# Designing a minibinder for the Chloroflexus SbsA Ig-like domain

The target is an SbsA Ig-like domain-containing protein from Chloroflexus, possibly a single domain of it. The binding site lies along its β-strands and neighbouring loops.

Target sequence: MNVKALQRGFWLSFWSVVIYMIVRGALIPARLRHPRITSLSGIEPMYAMLSWGYGPGSRPVNVIFDVQFAGGAQGSVTVDGEALEAEVPLIGKAQPGESYTITATLVYRQLGRAFTRQMQVSAQIE

Starting minibinder, 92 residues: GIAIYKWIYPNKRGEEVVLIIVRDSRGNEVIGVNITSSGEVKIPPLAKEERLKRKADRRLRERIERIARDRRLSLRERADRIVEELVRVFMQ

All structures and outcomes here are computed, and none of these binders has been made or tested.

At the start, binder I2 and I4 form backbone hydrogen bonds with target D80 and T78, respectively. Further along the binder's first strand, Y5 rests against target V77, E87 and P89, W7 against target P89, and I8 against target I91. Binder R23 forms a salt bridge with target E87. At the binder's C-terminus, M91 lies on target N62, T78 and V79, and Q92 on target V61.

Each trial changes the working design, meaning the best binder so far, and is judged against it.

## The C-terminal loop, third helix and first strand

Trial 1. Were the binder to take on P45L, D70G and M91E, the predicted result would be weaker binding. Binder P45 and D70 have no lasting target contact, whereas M91 does, and the variant cannot be placed reliably. A charge replacing the methionine is the likeliest cause, though this trial does not isolate it.

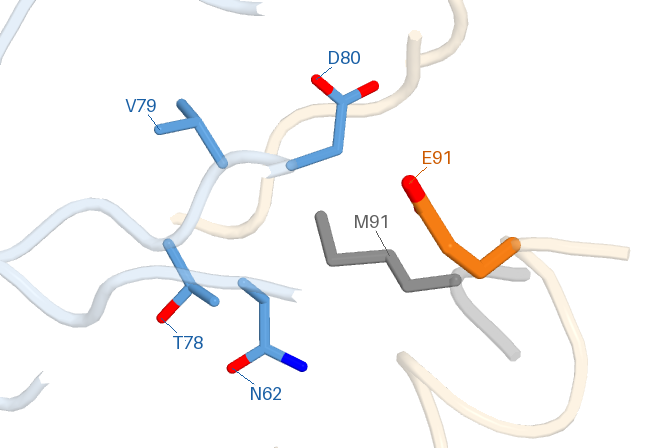
Binder change M91E with target N62, T78, V79 and D80, showing the old side chain in gray, the new in orange and target residues in blue. Dashes in these pictures mark polar contacts in a single prediction; the text follows the consensus of the predictions, so the two can differ.

Trial 2. Following R76Q, the complex shows about the same predicted binding. Neither arginine nor glutamine makes a consistent target contact from this third-helix position, so the charge appears to matter little in this design. The binder keeps R76.

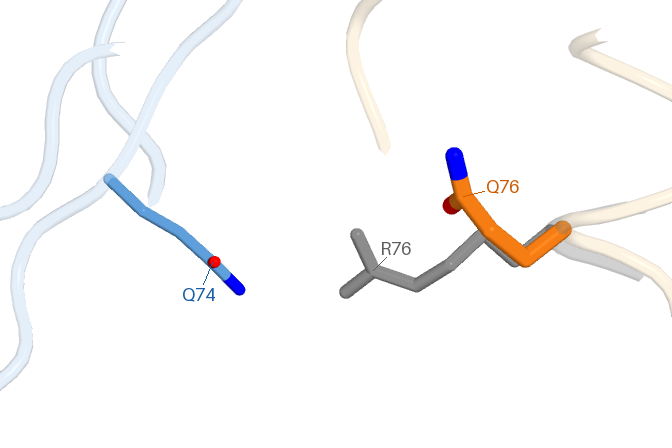
Binder change R76Q with target Q74.

Trial 3. Between the working design and its W7F variant, the better predicted binder is the variant. Both aromatic rings lie against target P89. The smaller, wholly nonpolar phenylalanine may fit the proline more neatly, although the contacts alone do not explain the gain. W7F is carried forward.

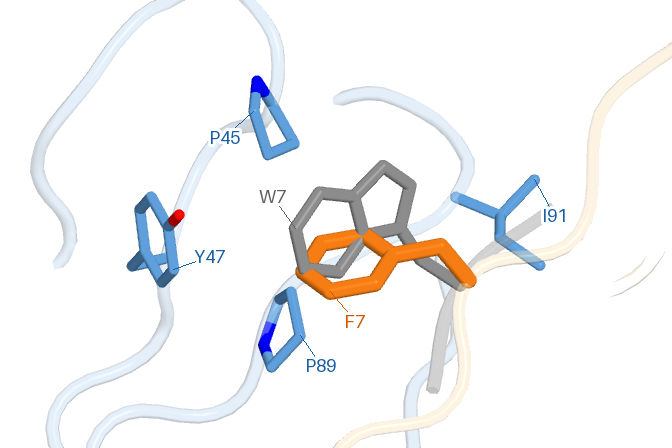
Binder change W7F with target P45, Y47, P89 and I91.

Trial 4. I4V, F7M and M91Y in the binder: predicted to bind far more poorly than the working design. The changes affect the backbone pairing with target T78, the ring on target P89, and the methionine now lying on target T78, V79 and D80. No dependable bound arrangement emerges, and the blame cannot be divided.

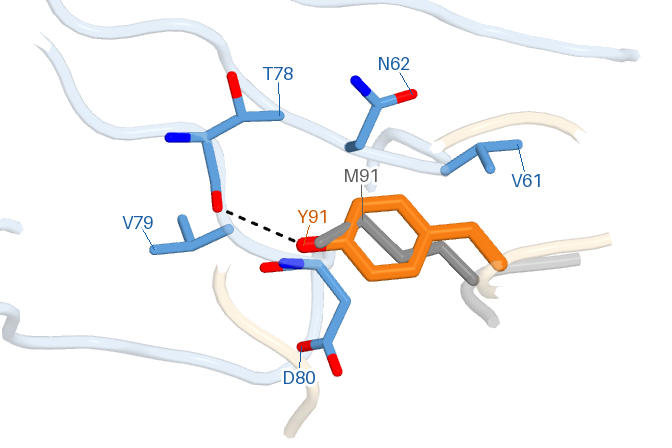
Binder change M91Y with target N62, T78, V79 and D80.

Trial 5. Were the binder to take on M91L, a large loss of binding would be expected. Leucine still meets target T78, V79 and D80, but binder I2 loses its backbone pairing with target D80, and binder F7 replaces I8 against target I91. A branched side chain may sit differently enough to shift the first strand.

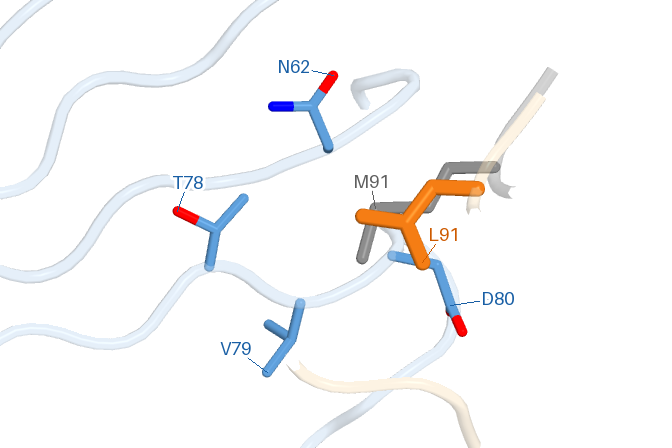
Binder change M91L with target N62, T78, V79 and D80.

## Around target T78 and D80, and out to target I91

Trial 6. Following I2N, the modelled complex shows severely impaired binding. Binder I2 bonds to target D80 through its backbone, which asparagine could also offer, yet the variant has no clear placement. The isoleucine side chain may help hold that backbone in an extended shape.

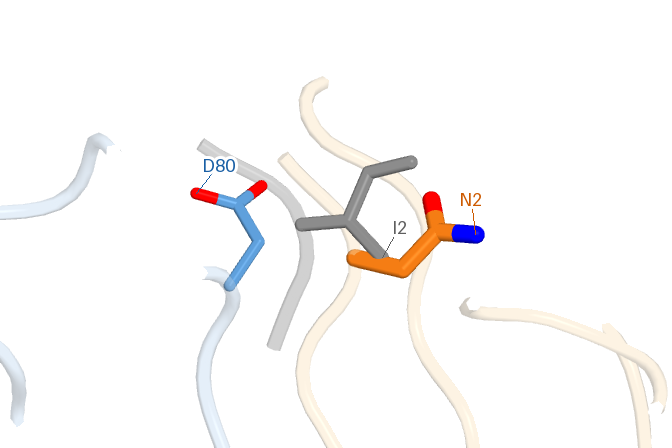
Binder change I2N with target D80.

Trial 7. Between the working design and its V87L variant, the better predicted binder is the working design, by far. Binder V87 only grazes target N62 and T78, and with leucine the bound position becomes uncertain. There is probably too little room here for a longer side chain.

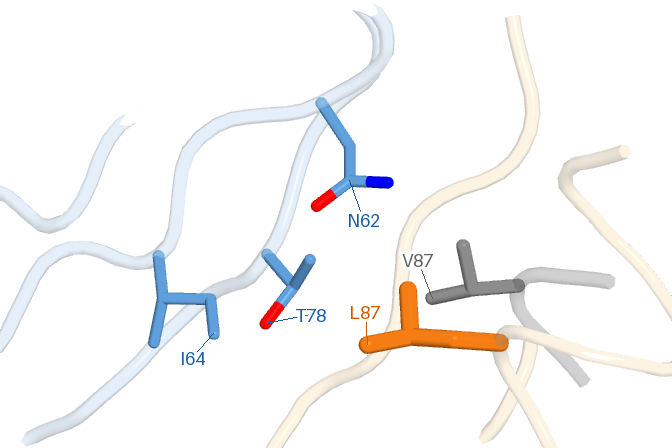
Binder change V87L with target N62, I64 and T78.

Trial 8. Q92T in the binder: predicted to be on par with the working design. Glutamine rests on target V61, while the shorter threonine hardly reaches it, suggesting that this contact adds little. The binder keeps Q92.

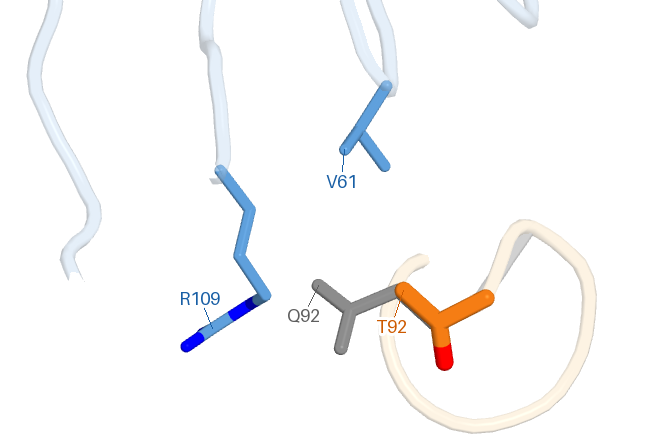
Binder change Q92T with target V61 and R109.

Trial 9. Were the binder to take on M91E alone, predicted binding would fall sharply. Methionine's packing on target T78, V79 and D80 gives way to a complex with no reliable geometry. Glutamate is costly to shield from water and would sit near the acidic target D80, either of which could explain the loss.

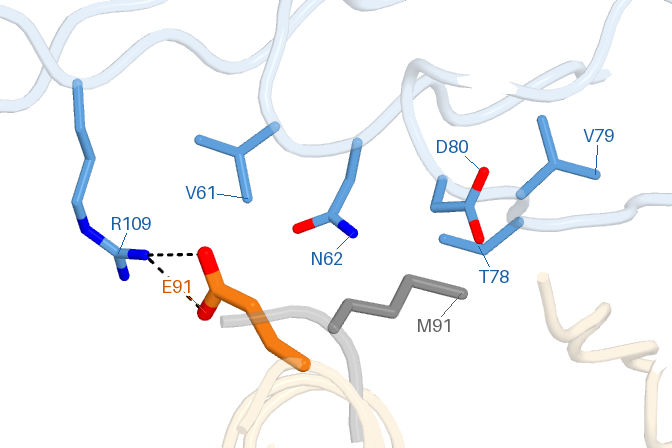
Binder change M91E with target N62, T78, V79, D80 and R109.

Trial 10. Following I8R, the complex shows weaker computed binding. Both side chains touch target I91, but arginine brings a charged tip to a hydrophobic partner and probably suits it less well. The binder keeps I8.

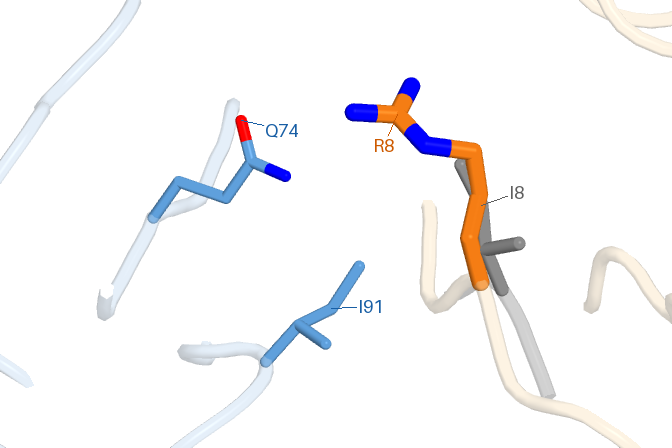
Binder change I8R with target Q74 and I91.

Trial 11. Between the working design and a variant with Y5V, V83L and M91Q, the prediction strongly favors the working design. There, binder Y5 covers target V77 and P89, binder V83 brushes target T78, and binder M91 lies on target T78, V79 and D80. The variant finds no convincing placement. Losing the ring or making position 91 polar could each contribute.

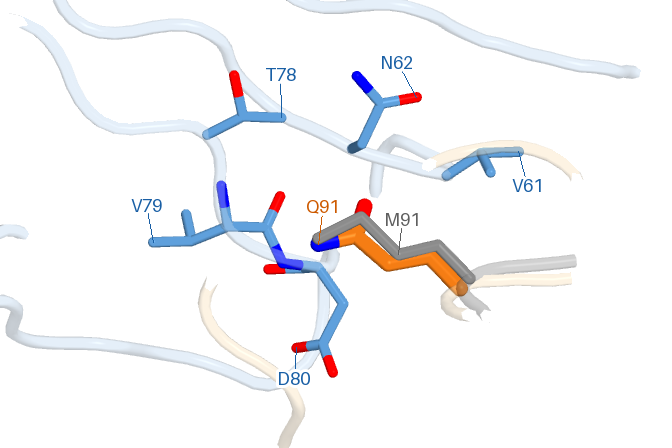
Binder change M91Q with target N62, T78, V79 and D80, the variant overlaid on the earlier design's pose.

Trial 12. V87A in the binder: predicted to bind better than the working design. Alanine keeps a faint contact with target N62 and no longer reaches target T78, and the salt bridge from binder R23 to target E87 disappears. Together with V87L, this suggests that less bulk lets the helix settle more comfortably. V87A joins W7F in the working design.

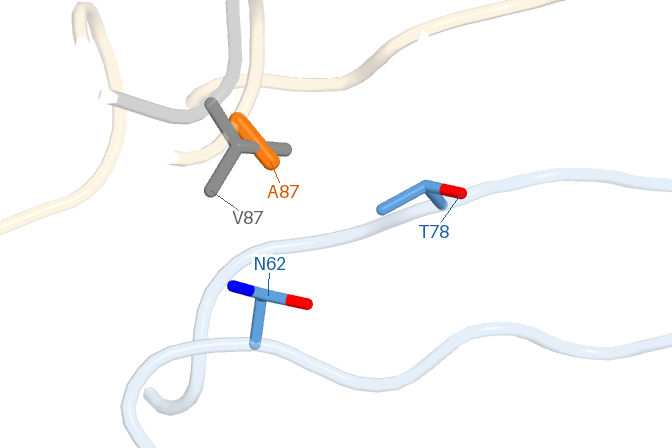
Binder change V87A with target N62 and T78.

## The chain ends and the patch around target P89

Trial 13. Were the binder to take on G1Y, the expected result would be poorer binding. Glycine just brushes target D80. Tyrosine gains a contact with target A83, but binder I2 loses its backbone pairing with target D80, apparently an unfavorable trade. The binder keeps G1.

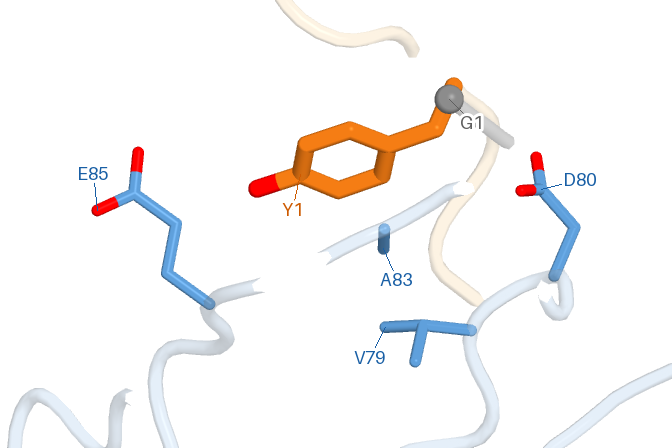
Binder change G1Y with target V79, D80, A83 and E85.

Trial 14. Following F7E, K12P and L52Y, the complex shows greatly impaired predicted binding. Binder F7 by now lies against target P45 and P89, while binder K12 and L52 make no regular contact. The variant's position is unresolved. A carboxylate is a poor partner for those prolines, but the other changes might also disturb the binder's fold.

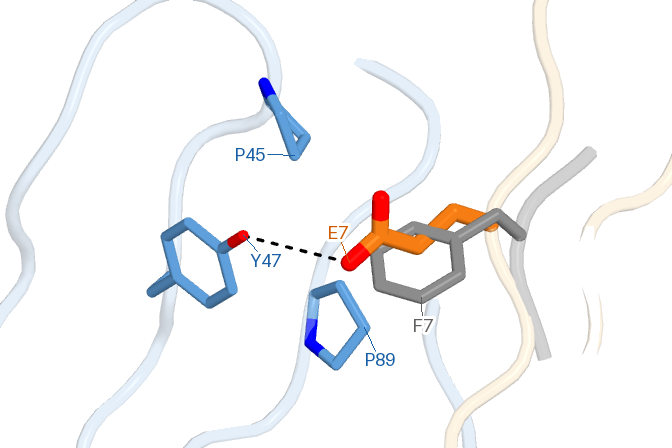
Binder change F7E with target P45, Y47 and P89.

Trial 15. Between the working design and its M91I variant, the better computed binder is the working design. Isoleucine retains target N62, V79 and D80 but misses T78. Binder I2 loses its hydrogen bonding to target D80, though binder F7 gains target I91. As with leucine, branching seems to unsettle the binder's N-terminus.

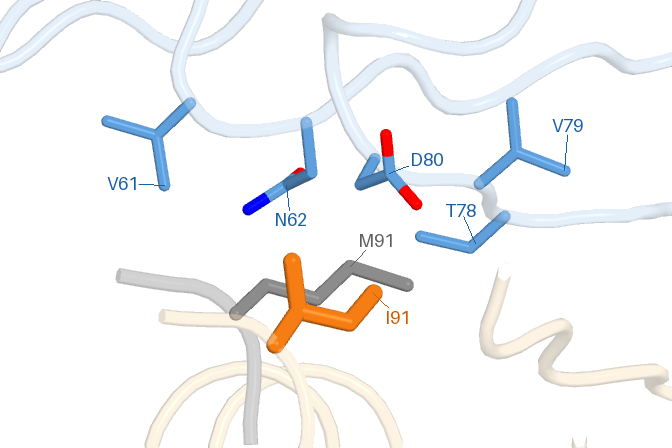
Binder change M91I with target N62, T78, V79 and D80.

Trial 16. Y5N in the binder: predicted to bind less well than the working design. Tyrosine spans target V77 and P89, whereas asparagine reaches only P89. Binder I4 gains packing on target T78 and binder F7 on target I91, but binder I2 no longer bonds to target D80. The ring probably helps keep the strand seated.

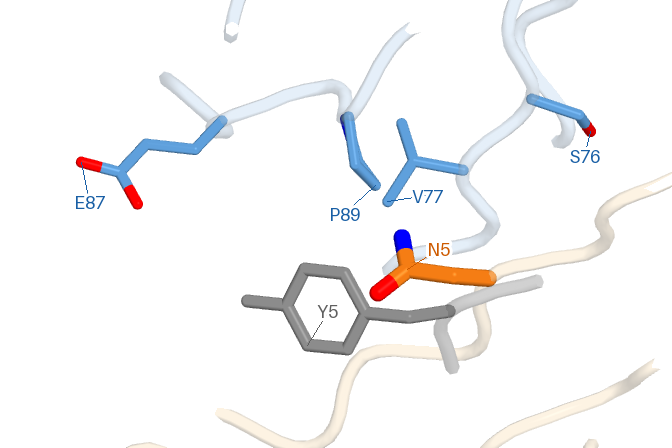
Binder change Y5N with target S76, V77, E87 and P89.

## The first strand and the surface near target S76 and D66

Trial 17. Were the binder to take on K6L, Y9E and I31M, the predicted result would be improved binding. Leucine, like lysine, only skims target S76 and P89, and binder positions 9 and 31 have no stable contact before or after. In the binder's third helix, however, R76 gains a salt bridge with target D66 and V83 settles onto target T78. The effect looks indirect and cannot be credited to any one change. All three are carried forward.

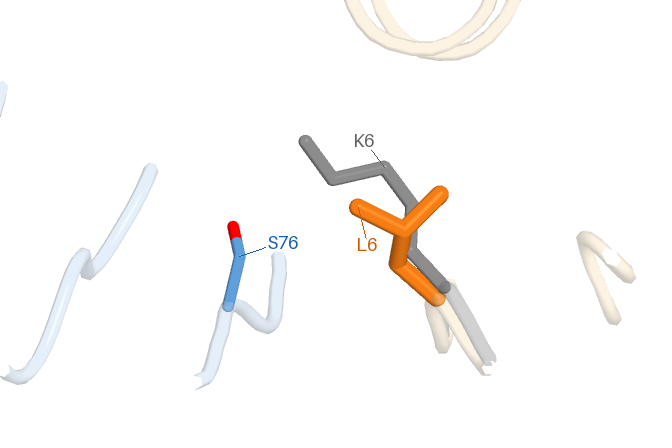
Binder change K6L with target S76.

Trial 18. Following I2H, A3V and R76Y, the modelled complex shows much weaker binding. In the working design, binder I2 bonds to target D80, binder A3 grazes target T78 and V79, and binder R76 pairs with target D66. The variant has no trustworthy bound structure. A disturbed strand and the removal of the positive charge are both plausible causes.

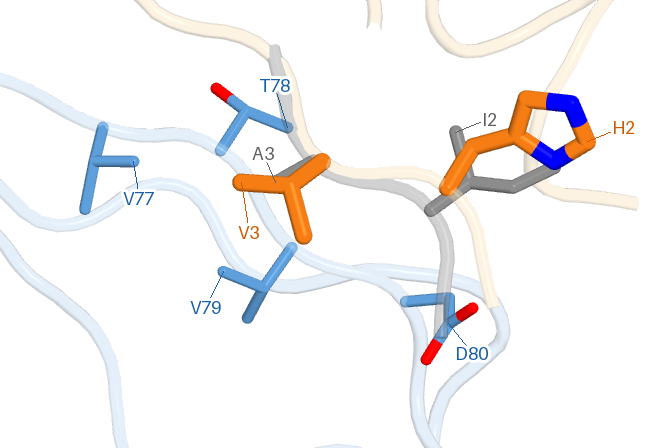
Binder changes A3V and I2H with target V77, T78, V79 and D80, the variant overlaid on the earlier design's pose.

Trial 19. Between the working design and a variant with G1Q, L6E and R76I, the working design is predicted to bind far better. Binder G1 lightly touches target D80, and binder L6 target S76 and P89, while isoleucine cannot replace arginine's salt bridge to target D66. The variant cannot be positioned with confidence, so the cause remains open.

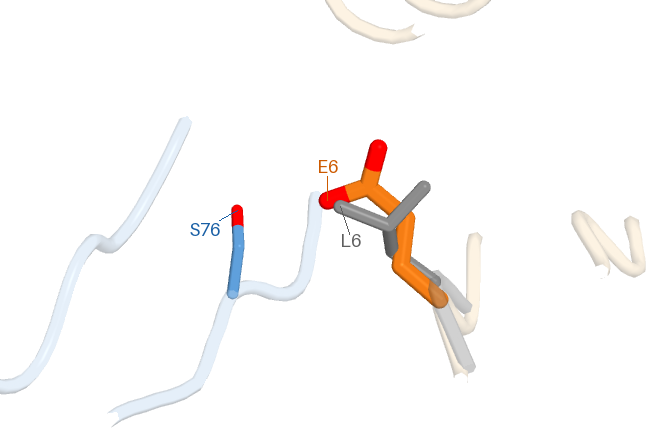
Binder change L6E with target S76, the variant overlaid on the earlier design's pose.

## The whole interface

The best design comes from trial 17 and carries K6L, W7F, Y9E, I31M and V87A. It is predicted to bind far better than the starting design, with a confidently modelled interface.

Final sequence: GIAIYLFIEPNKRGEEVVLIIVRDSRGNEVMGVNITSSGEVKIPPLAKEERLKRKADRRLRERIERIARDRRLSLRERADRIVEELARVFMQ

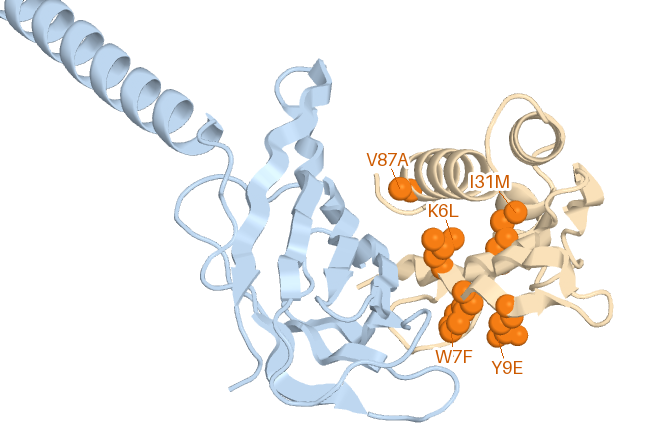
The final complex, with the target in pale blue, the binder in pale orange and side chains that differ from the start as orange spheres.

The predictions favor a binder whose backbone pairs with target D80 and T78 through positions 2 and 4, with isoleucine kept at 2. Along that strand, they favor tyrosine at 5 over target V77 and P89, phenylalanine at 7 against target P45, Y47 and P89, and nonpolar isoleucine at 8 against target I91.

At binder position 91, flexible, unbranched methionine is preferred for the surface formed by target N62, T78, V79 and D80, and binder position 87 does best when small. Binder V83 on target T78 and binder R76 opposite target D66 complete the interface, although no trial isolates the value of those contacts.

The predictions disfavor branching or negative charge at binder position 91, extra bulk at 1 or 87, asparagine at 2 or 5, and arginine at 8. They also argue against gaining side-chain contacts at the expense of the backbone pairing with target D80.